# Designing a minibinder against a chalcone isomerase domain-containing protein

The starting design is a 68-residue, four-helix minibinder set against a chalcone isomerase domain-containing protein from Gammaproteobacteria. No experiment stands behind the structures or outcomes described here; all are computed predictions.

Target: MHKLVVSLLALGFSGMVASMPGLTTVGEGSYRYLLWQLYDARLASPDGVFSGYQQSNPLLLELTYKRDISKKQFIDATVEQWQKLGNSSEQQQMAWAATLSELWRDVKKGDRLAALLTEQGQVQFYFNDTDIGTVDDKDFAPAFFDIWLHPDTTAPKLRRQLITAE

Starting design: QPPPNPYFDLLNEEEKEIAMEMAEEAEEEEEHGGHRRRFRRLFRAHNDDDDEDDVEEAYDAMLELLDQ

In silico complex, binder last:
């Protein structure tokens, strides 16, 4: 009975994310490493469709962690994914890693980290709905979101879950 | 020593043992014709999930875990 909040997940009260009113979920899924899910992910856009970064901004990717992850571990995993995709330079990756090291925090199970691609091409980061900083680099946004959304992502099932309502 | 995958260090000791055992199974199956039957059975033992996409992604990640 006291879990009507759980029922709200089915009712689309995305107003529970009051920091970002007006965005509609495109899709949701979980990231798996080997056998274990490390976080849930949700993609949201103004009309609930992903049609590309220029068409679907502001675009929100929200991660909800299922384990404690240090910022070093998450940054290193981010850099590894950029290296696997091969669509950014090593120099860019190192500079971006340094920037993320200034913005990101260690996370605990249940914490949320959100990335908002703005209409101006910036990425604003939120930790548990608190604005923790912005990356203002036009190449960063596509490189970062491509980790989950590029056709060659290492998590193709998660990509399908994020860009296609299921 | 090549650095481990950054997320590997999130695993506790039991999980690391399971990962290494399954990575060795994946390598053996890849070397011997790769039908994944035993890998899939082990995957199900640890997940309530028989989605072939999840199995394939885990299999590829296990092979990569041993690759340097």
């Amino acid at each position: 009975m006291h879990k009507l909040v759980v029922s709200l997940l089915a009712l689309g009260f995305s107003g529970m994310v009051a920091s970002m009113p007006g965005l509609t979920t495109v899709g949701e899924g979980s990231y798996r490493y080997l056998l274990w899910q490390l976080y849930d992910a949700r993609l949201a856009s103004p009309d609930g469709v992903f049609s590309g970064y220029q068409q679907s901004n502001p675009l929100l990717l929200e991660l909800t962690y299922k384990r404690d992850i240090s910022k070093k571990q998450f940054i290193d995993a981010t850099v590894e994914q950029w290296q696997k995709l091969g669509n950014s330079s090593e120099q860019q990756q190192m500079a971006w890693a340094a920037t993320l090291s200034e913005l990101w925090r260690d996370v605990k199970k249940g914490d949320r980290l959100a990335a908002l691609l703005t209409e101006q091409g910036q990425v604003q980061f939120y930790f548990n709905d608190t604005d923790i900083g912005t990356v203002d680099d036009k190449d960063f946004a596509p490189a970062f979101f491509d980790i989950w959304l590029h056709p060659d992502t290492t998590a193709p099932k998660l990509r399908r879950q994020l860009i296609t309502a299921e | 020593q090549p650095p481990p995958n950054p997320y590997f260090d999130l695993l506790n000791e039991e999980e690391k043992e399971i990962a290494m055992e399954m990575a060795e199974e994946a390598e053996e199956e890849e070397e011997h014709g790769g039908h994944r039957r035993r890998f899939r059975r082990l995957f199900r033992a640890h997940n309530d999930d028989d989605d072939e996409d999840d199995v394939e992604e885990a299999y590829d990640a296990m092979l990569e875990l041993l690759d340097q």

The binder surrounds a strand-and-loop segment of the target, Y31 to L38. Binder helix 1 lies between this segment and the target helix bearing Q73, A77 and E80. Helix 2 covers target L35 and W36, while helix 3 meets target R32 and L35. Acidic residues in and before helix 4 pair with target R32, K157 and R160.

Every substitution is in the binder. Each design is built on the best so far, the incumbent, and compared with it.

## Design 1

The likely effect of F8→M, I18→L, E57→P and L65→Q is that predicted binding gets much weaker. The pose shifts, and Q65 gains hydrogen bonds to target Y31 and the nearby backbone. However, M8 only grazes target Y33, and P57 loses the glutamate's hydrogen bond to the target K157 backbone. Proline may also distort helix 4.

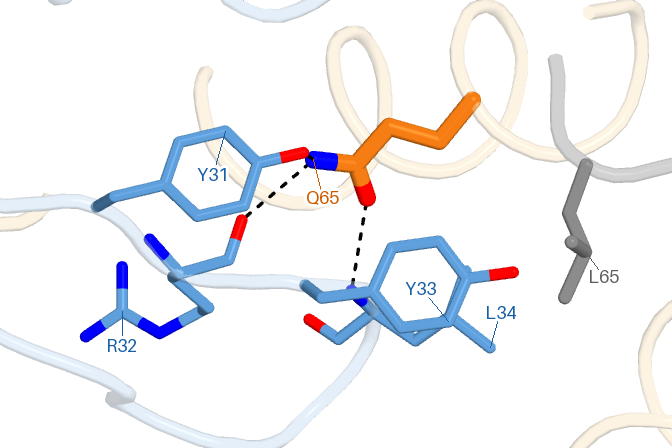
L65→Q beside target Y31, R32, Y33 and L34, with the old binder laid onto the new pose (old side chain gray, new orange, target residues blue). Each close-up shows one of several predicted models, with close polar atoms joined by dashes; the text follows the consensus of the predictions, so the two can differ.

## Design 2

Incorporating N5→V, Y7→L, E15→M and D53→G is predicted to reduce affinity sharply. No reliable pose emerges. The substitutions remove the side chains that hydrogen-bond to target E80 and form salt bridges with target R67 and R160, a possible cause.

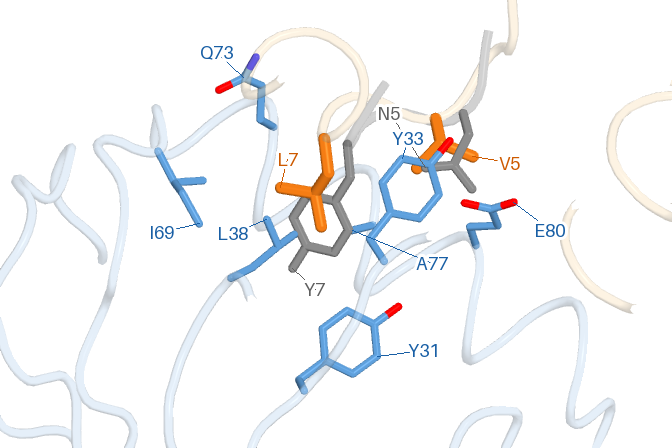
Y7→L and N5→V, laid onto the earlier pose, near target Y31, Y33, A77 and E80.

## Design 3

The modelled interaction between the target and the Y7→F, F43→K, D49→F variant suffers greatly. F7 keeps most of the tyrosine's packing, but K43 lets go of target R32 and L35. F49 trades a salt bridge with target R32 for packing on L35, apparently too little compensation.

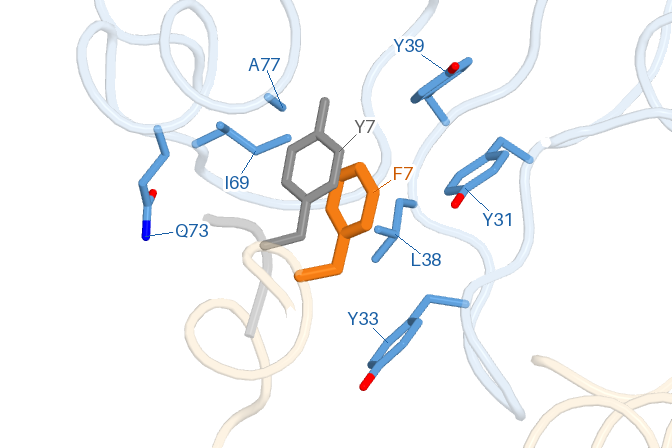
Y7→F among target Y31, Y33, L38 and A77.

## Design 4

The predicted affinity of the P6→M, L10→R, M22→V, D51→I variant, set against the incumbent, comes out far behind. Its placement is uncertain. Arginine may be ill suited to the hydrophobic site that binder L10 fills against target L38 and I69, and isoleucine cannot retain the salt bridge to target K157.

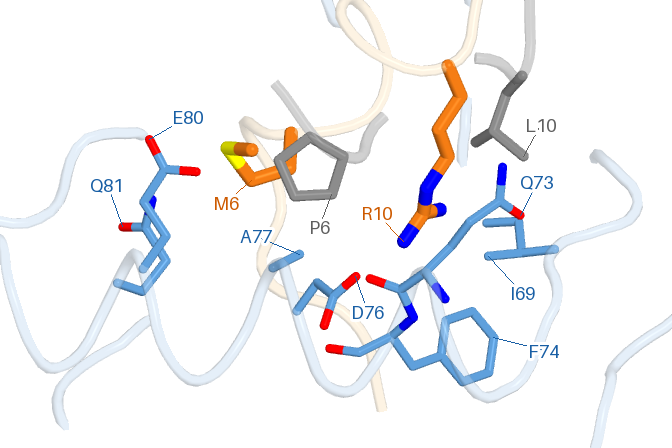
L10→R and P6→M near target I69, Q73, D76 and A77.

## Design 5

The likely effect of I18→R, M62→R and L65→K is that computed binding gets much weaker. No dependable pose is found. All three put positive charge beside the target's hydrophobic Y33–W36 stretch, where burying it would probably be costly.

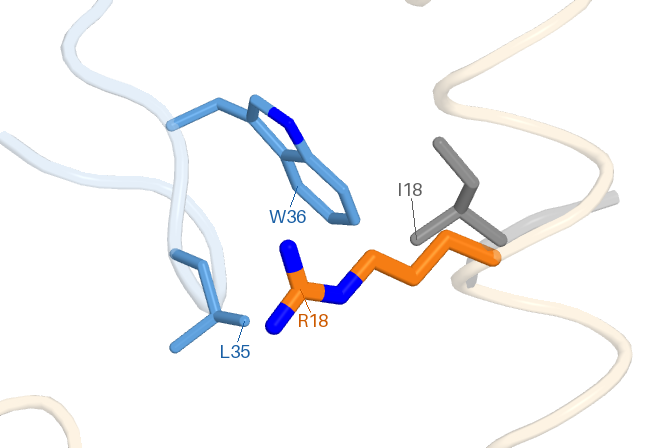
I18→R beside target L35 and W36.

## Design 6

Incorporating Y7→Q, F43→L, A58→G and L65→F is expected to reduce affinity greatly. The binder cannot be placed with confidence. It gives up the rings that rest on target Y31 and Y33 (position 7) and R32 and L35 (position 43), and glycine may loosen helix 4.

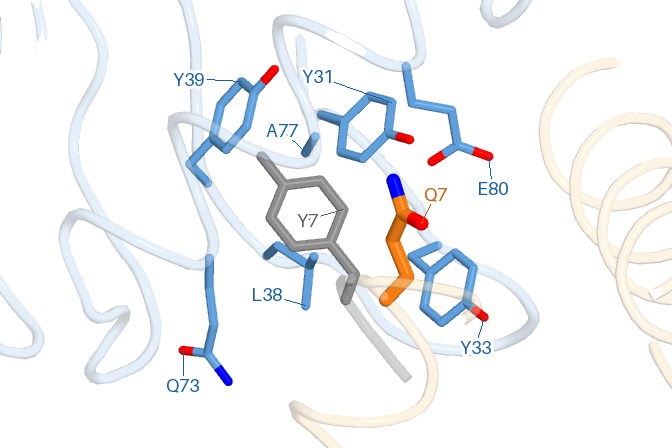
Y7→Q, laid onto the earlier pose, near target Y31, Y33, L38 and A77.

## Design 7

The predicted interaction between the target and the L11→W, A19→D, F43→L variant suffers badly. Again the pose is unresolved. Binder L11 and A19 both touch target W36 in the incumbent, so added bulk at one and charge at the other may spoil that fit.

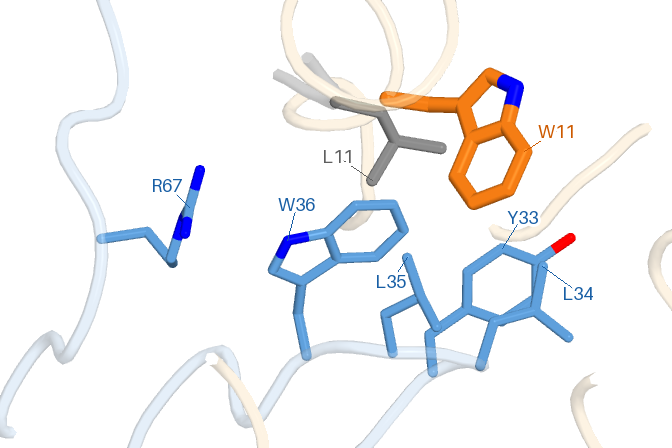
L11→W near target Y33, L34, L35 and W36.

## Design 8

The computed affinity of the P6→R, L10→F, D53→E, L65→E variant comes out behind the incumbent's. R6 and F10 extend their contacts along the target helix, with F10 reaching F74 and A77. Yet the pose shifts: E53 misses target K157 and R160, and binder M22 and H46 leave target L35. The local gains seem to be outweighed by losses elsewhere.

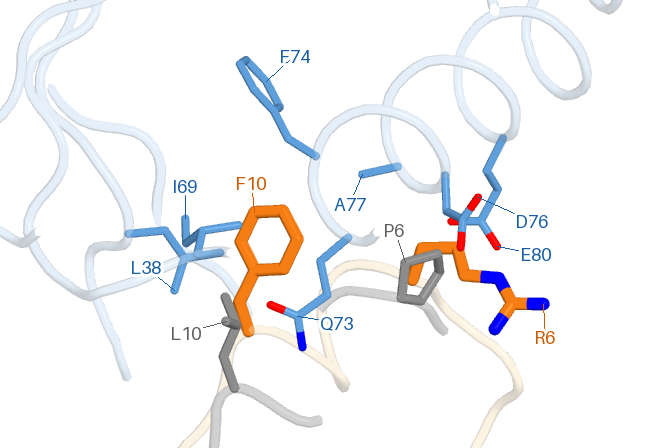
L10→F and P6→R against target I69, F74, A77 and E80.

## Design 9

The likely effect of N5→W, A19→L, N47→F and E57→I is that modelled binding gets far weaker. No trustworthy pose results. Hydrophobic side chains replace those that hydrogen-bond to target E80, R32 and the L35 and K157 backbones, perhaps stranding these polar groups.

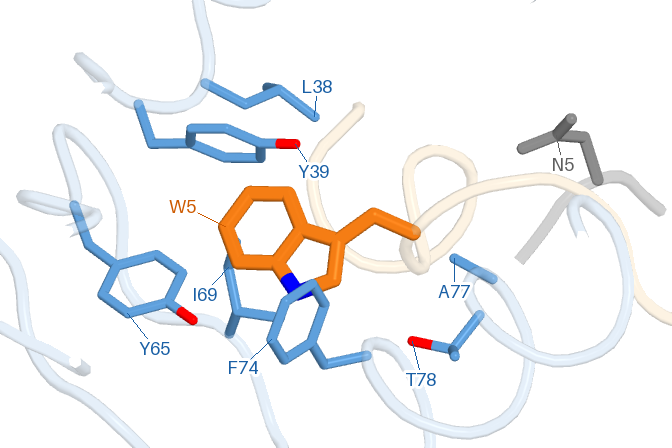
N5→W, laid onto the earlier pose, near target L38, Y39, F74 and A77.

## Design 10

Incorporating E15→K, E57→R and E64→L is predicted to reduce affinity steeply. The binding geometry becomes uncertain. The charge reversals would face target R67 and K157 and probably repel them, while leucine forfeits the salt bridge to target K84.

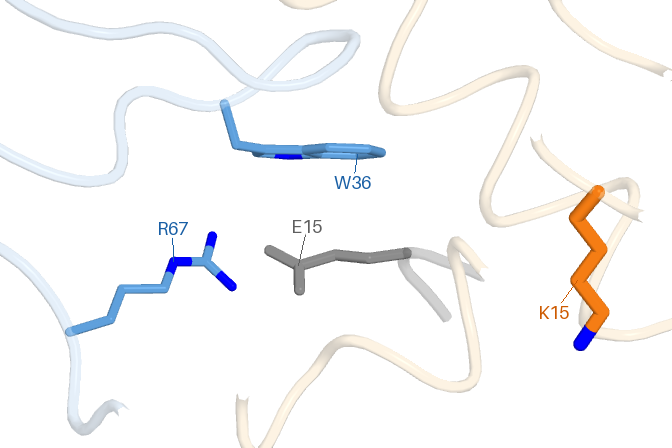
E15→K, laid onto the earlier pose, beside target W36 and R67.

## Design 11

The predicted interaction between the target and the H46→Y, N47→T, D53→E variant benefits. Y46 retains packing on target L35, and T47 exchanges the asparagine's hydrogen bonds for contact with the same leucine. Better cover of that hydrophobic side chain may explain the gain. Unlike in design 8, E53 keeps the salt bridge to target R160. This design becomes the incumbent.

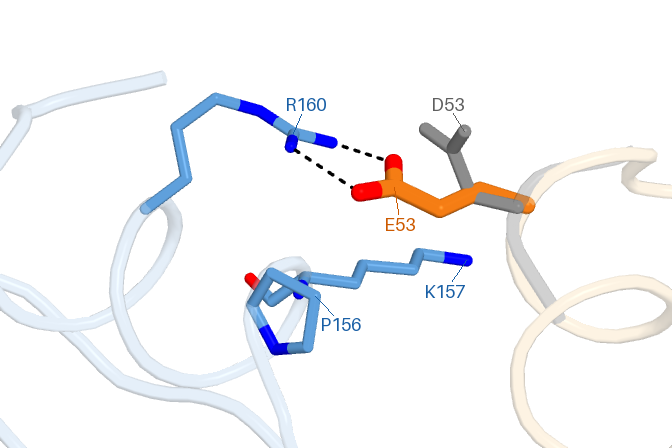
D53→E beside target P156, K157 and R160.

## Design 12

The expected affinity of the P6→A, Y7→L, L10→M, M62→F variant, set against the incumbent, comes out ahead. Alanine supplies the backbone NH that proline lacks, and A6 hydrogen-bonds to target E80. L7 and M10 touch fewer target residues than their predecessors, but the backbones of binder M10 and D9 now bond to target R67 and Q73, respectively. F62 keeps the packing on target L34 and L35.

Helix 1 may simply be better seated. Y7→L also appears in design 2, so its value cannot be read from either set alone. All four substitutions are carried forward.

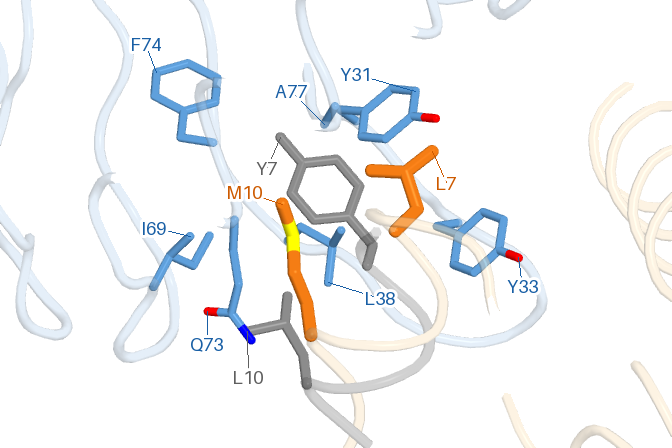
Y7→L and L10→M among target Y31, Y33, I69 and Q73.

## Design 13

The likely effect of A6→L, D9→L, T47→V and D49→E is that predicted binding gets much weaker. L6 loses contact with target A77 and the backbone bond to E80, perhaps because it fits the site poorly. V47 no longer touches target R32, and binder F62 slips off target L35.

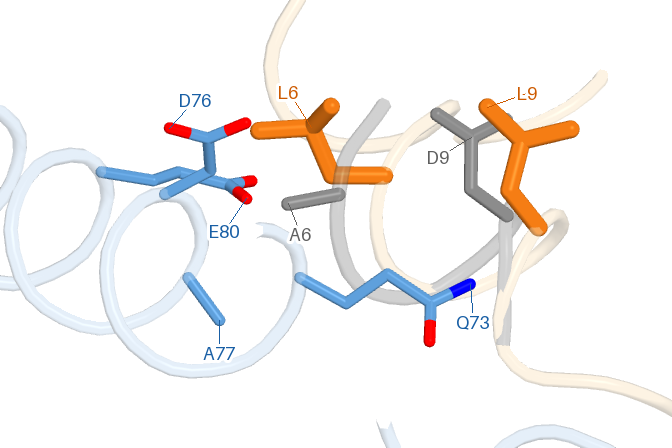
A6→L and D9→L beside target Q73, D76, A77 and E80.

## Design 14

Incorporating P4→K, R37→P and F43→Y is predicted to leave affinity about the same. K4 only brushes target E80, and position 37 stays clear of the target. Y43 keeps a ring on target L35 and trades packing on R32 for a hydrogen bond, apparently an even exchange. The incumbent stands.

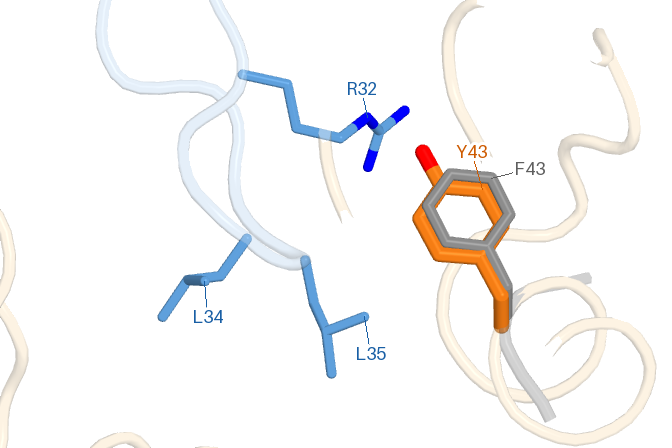
F43→Y beside target R32, L34 and L35.

## Design 15

The computed interaction between the target and the L7→E, M10→Y, A19→Y, F43→Y variant suffers greatly. E7 hydrogen-bonds to target Y31 but brings charge into an aromatic site. Y10 packs more widely, whereas Y19 leaves target W36 for L34. Binder D51, E53 and E57 all lose contacts with target K157, suggesting that the larger rings disturb the overall fit.

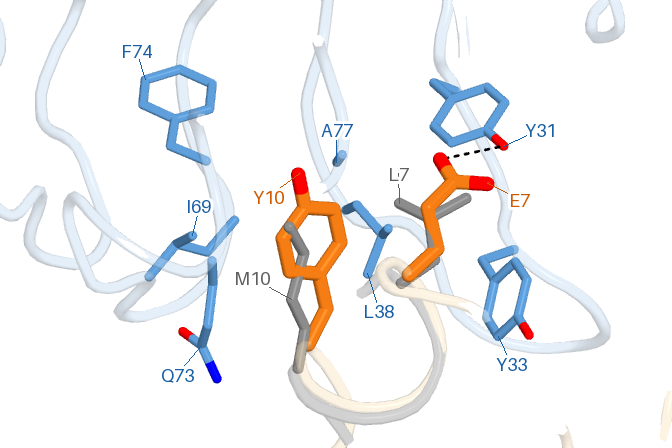
M10→Y and L7→E among target Y31, Y33, L38 and I69.

## Design 16

The predicted affinity of the P4→K, D9→S, A26→V, A61→Q variant comes out ahead of the incumbent's. Where alanine scarcely reaches target L34, Q61 packs on Y33 and L34 and hydrogen-bonds to the R32 and L34 backbones. S9 adds a side-chain hydrogen bond to target Q73. K4 and V26 make no lasting contact, so the new hydrogen bonds are the likelier source of the gain. This design is the new incumbent.

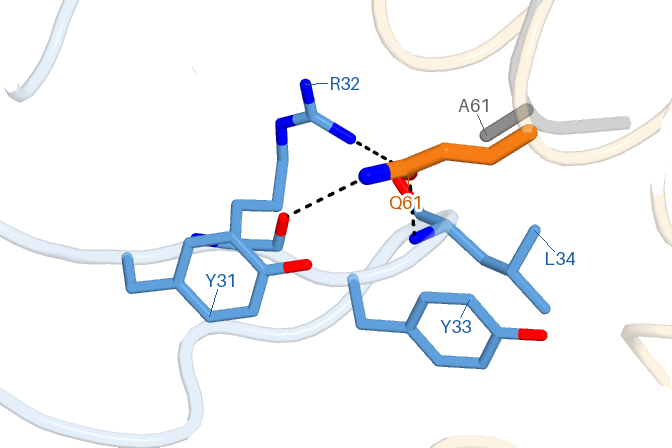
A61→Q against target Y31, R32, Y33 and L34.

## Design 17

The likely effect of A6→T, L7→H, L11→M and D51→G is that modelled binding gets weaker. T6 and H7 add hydrogen bonds to target E80 and Y31, and M11 reaches target L38. These may not offset the loss of binder D51's salt bridge to target K157 and binder S9's side-chain bond to target Q73.

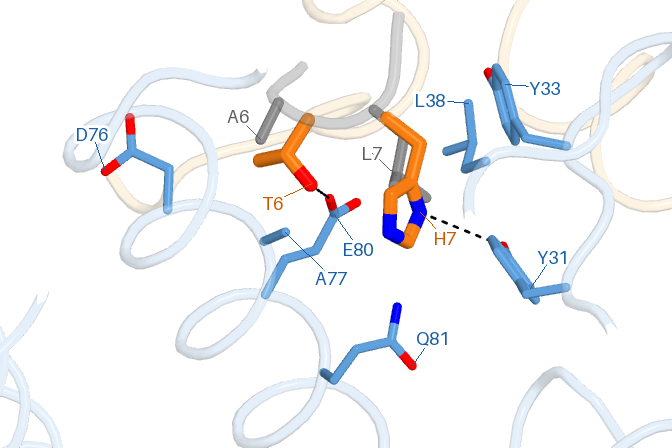
L7→H and A6→T near target Y31, Y33, A77 and E80.

## Design 18

Incorporating L11→Y, E15→A, F43→R and E53→S is expected to reduce affinity greatly. Y11 gains hydrogen bonds to the target backbone at Y33 and W36. However, the salt bridges to target R67 and R160 disappear, and R43 abandons target R32 and L35, losses that probably dominate.

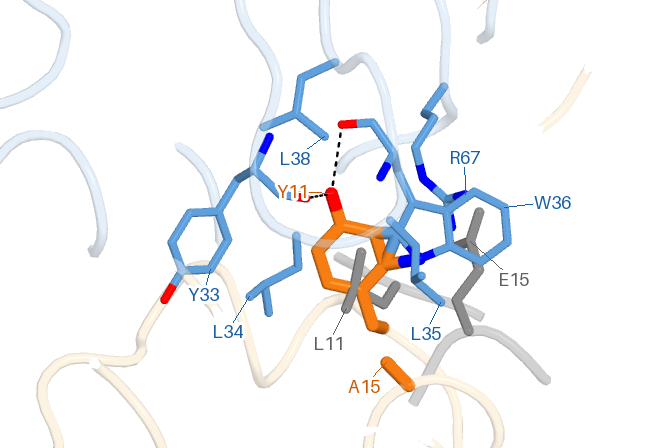
L11→Y and E15→A near target Y33, W36 and R67.

## Design 19

The predicted interaction between the target and the L7→I, S9→A, F62→K variant suffers severely. I7 preserves packing on target Y31 and Y33, but A9 lacks the hydroxyl that bonds to target Q73. K62 loses target L35 and hardly meets L34, probably exposing hydrophobic surface.

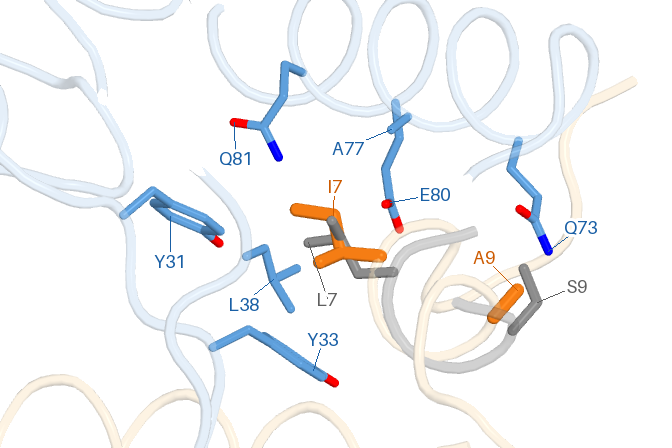
L7→I and S9→A near target Y31, Y33 and Q73.

## The final design and what the target favors

The best overall is design 16, which includes the substitutions from designs 11 and 12. It has a confidently modelled interface and is predicted to bind far better than the starting design.

Final design: QPPKNALFSMLNEEEKEIAMEMAEEVEEEEEHGGHRRRFRRLFRAYTDDDDEEDVEEAYDQFLELLDQ

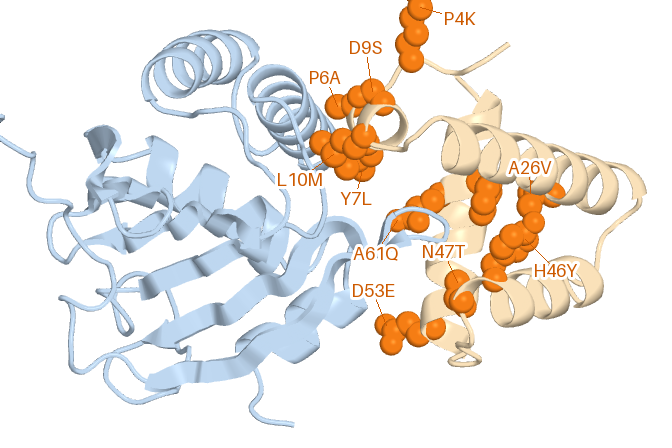
The final complex, with the target pale blue, the binder pale orange and side chains that differ from the start as orange spheres.

Because substitutions come in groups, preferences at single positions are inferences. The predictions favor hydrophobic cover of the target's Y31–W36 segment: binder L7 and F8 on Y33, L11, I18 and A19 on W36, and M22, Y46, T47 and F62 on L35. Position 43 suits phenylalanine or tyrosine. Along the target helix, they favor alanine at binder position 6 and methionine at 10, with S9 bonding to target Q73. Binder Q61 supplies an amide for the target's exposed backbone.

Around this core, the predictions favor acidic binder residues: E15 for target R67, D51, E53, D54 and E57 for the target K157–R160 patch, and E64 for target K84. They disfavor stripping or reversing these charges, placing charge on the hydrophobic segment, and adding bulk that wins local contacts at the expense of the wider fit.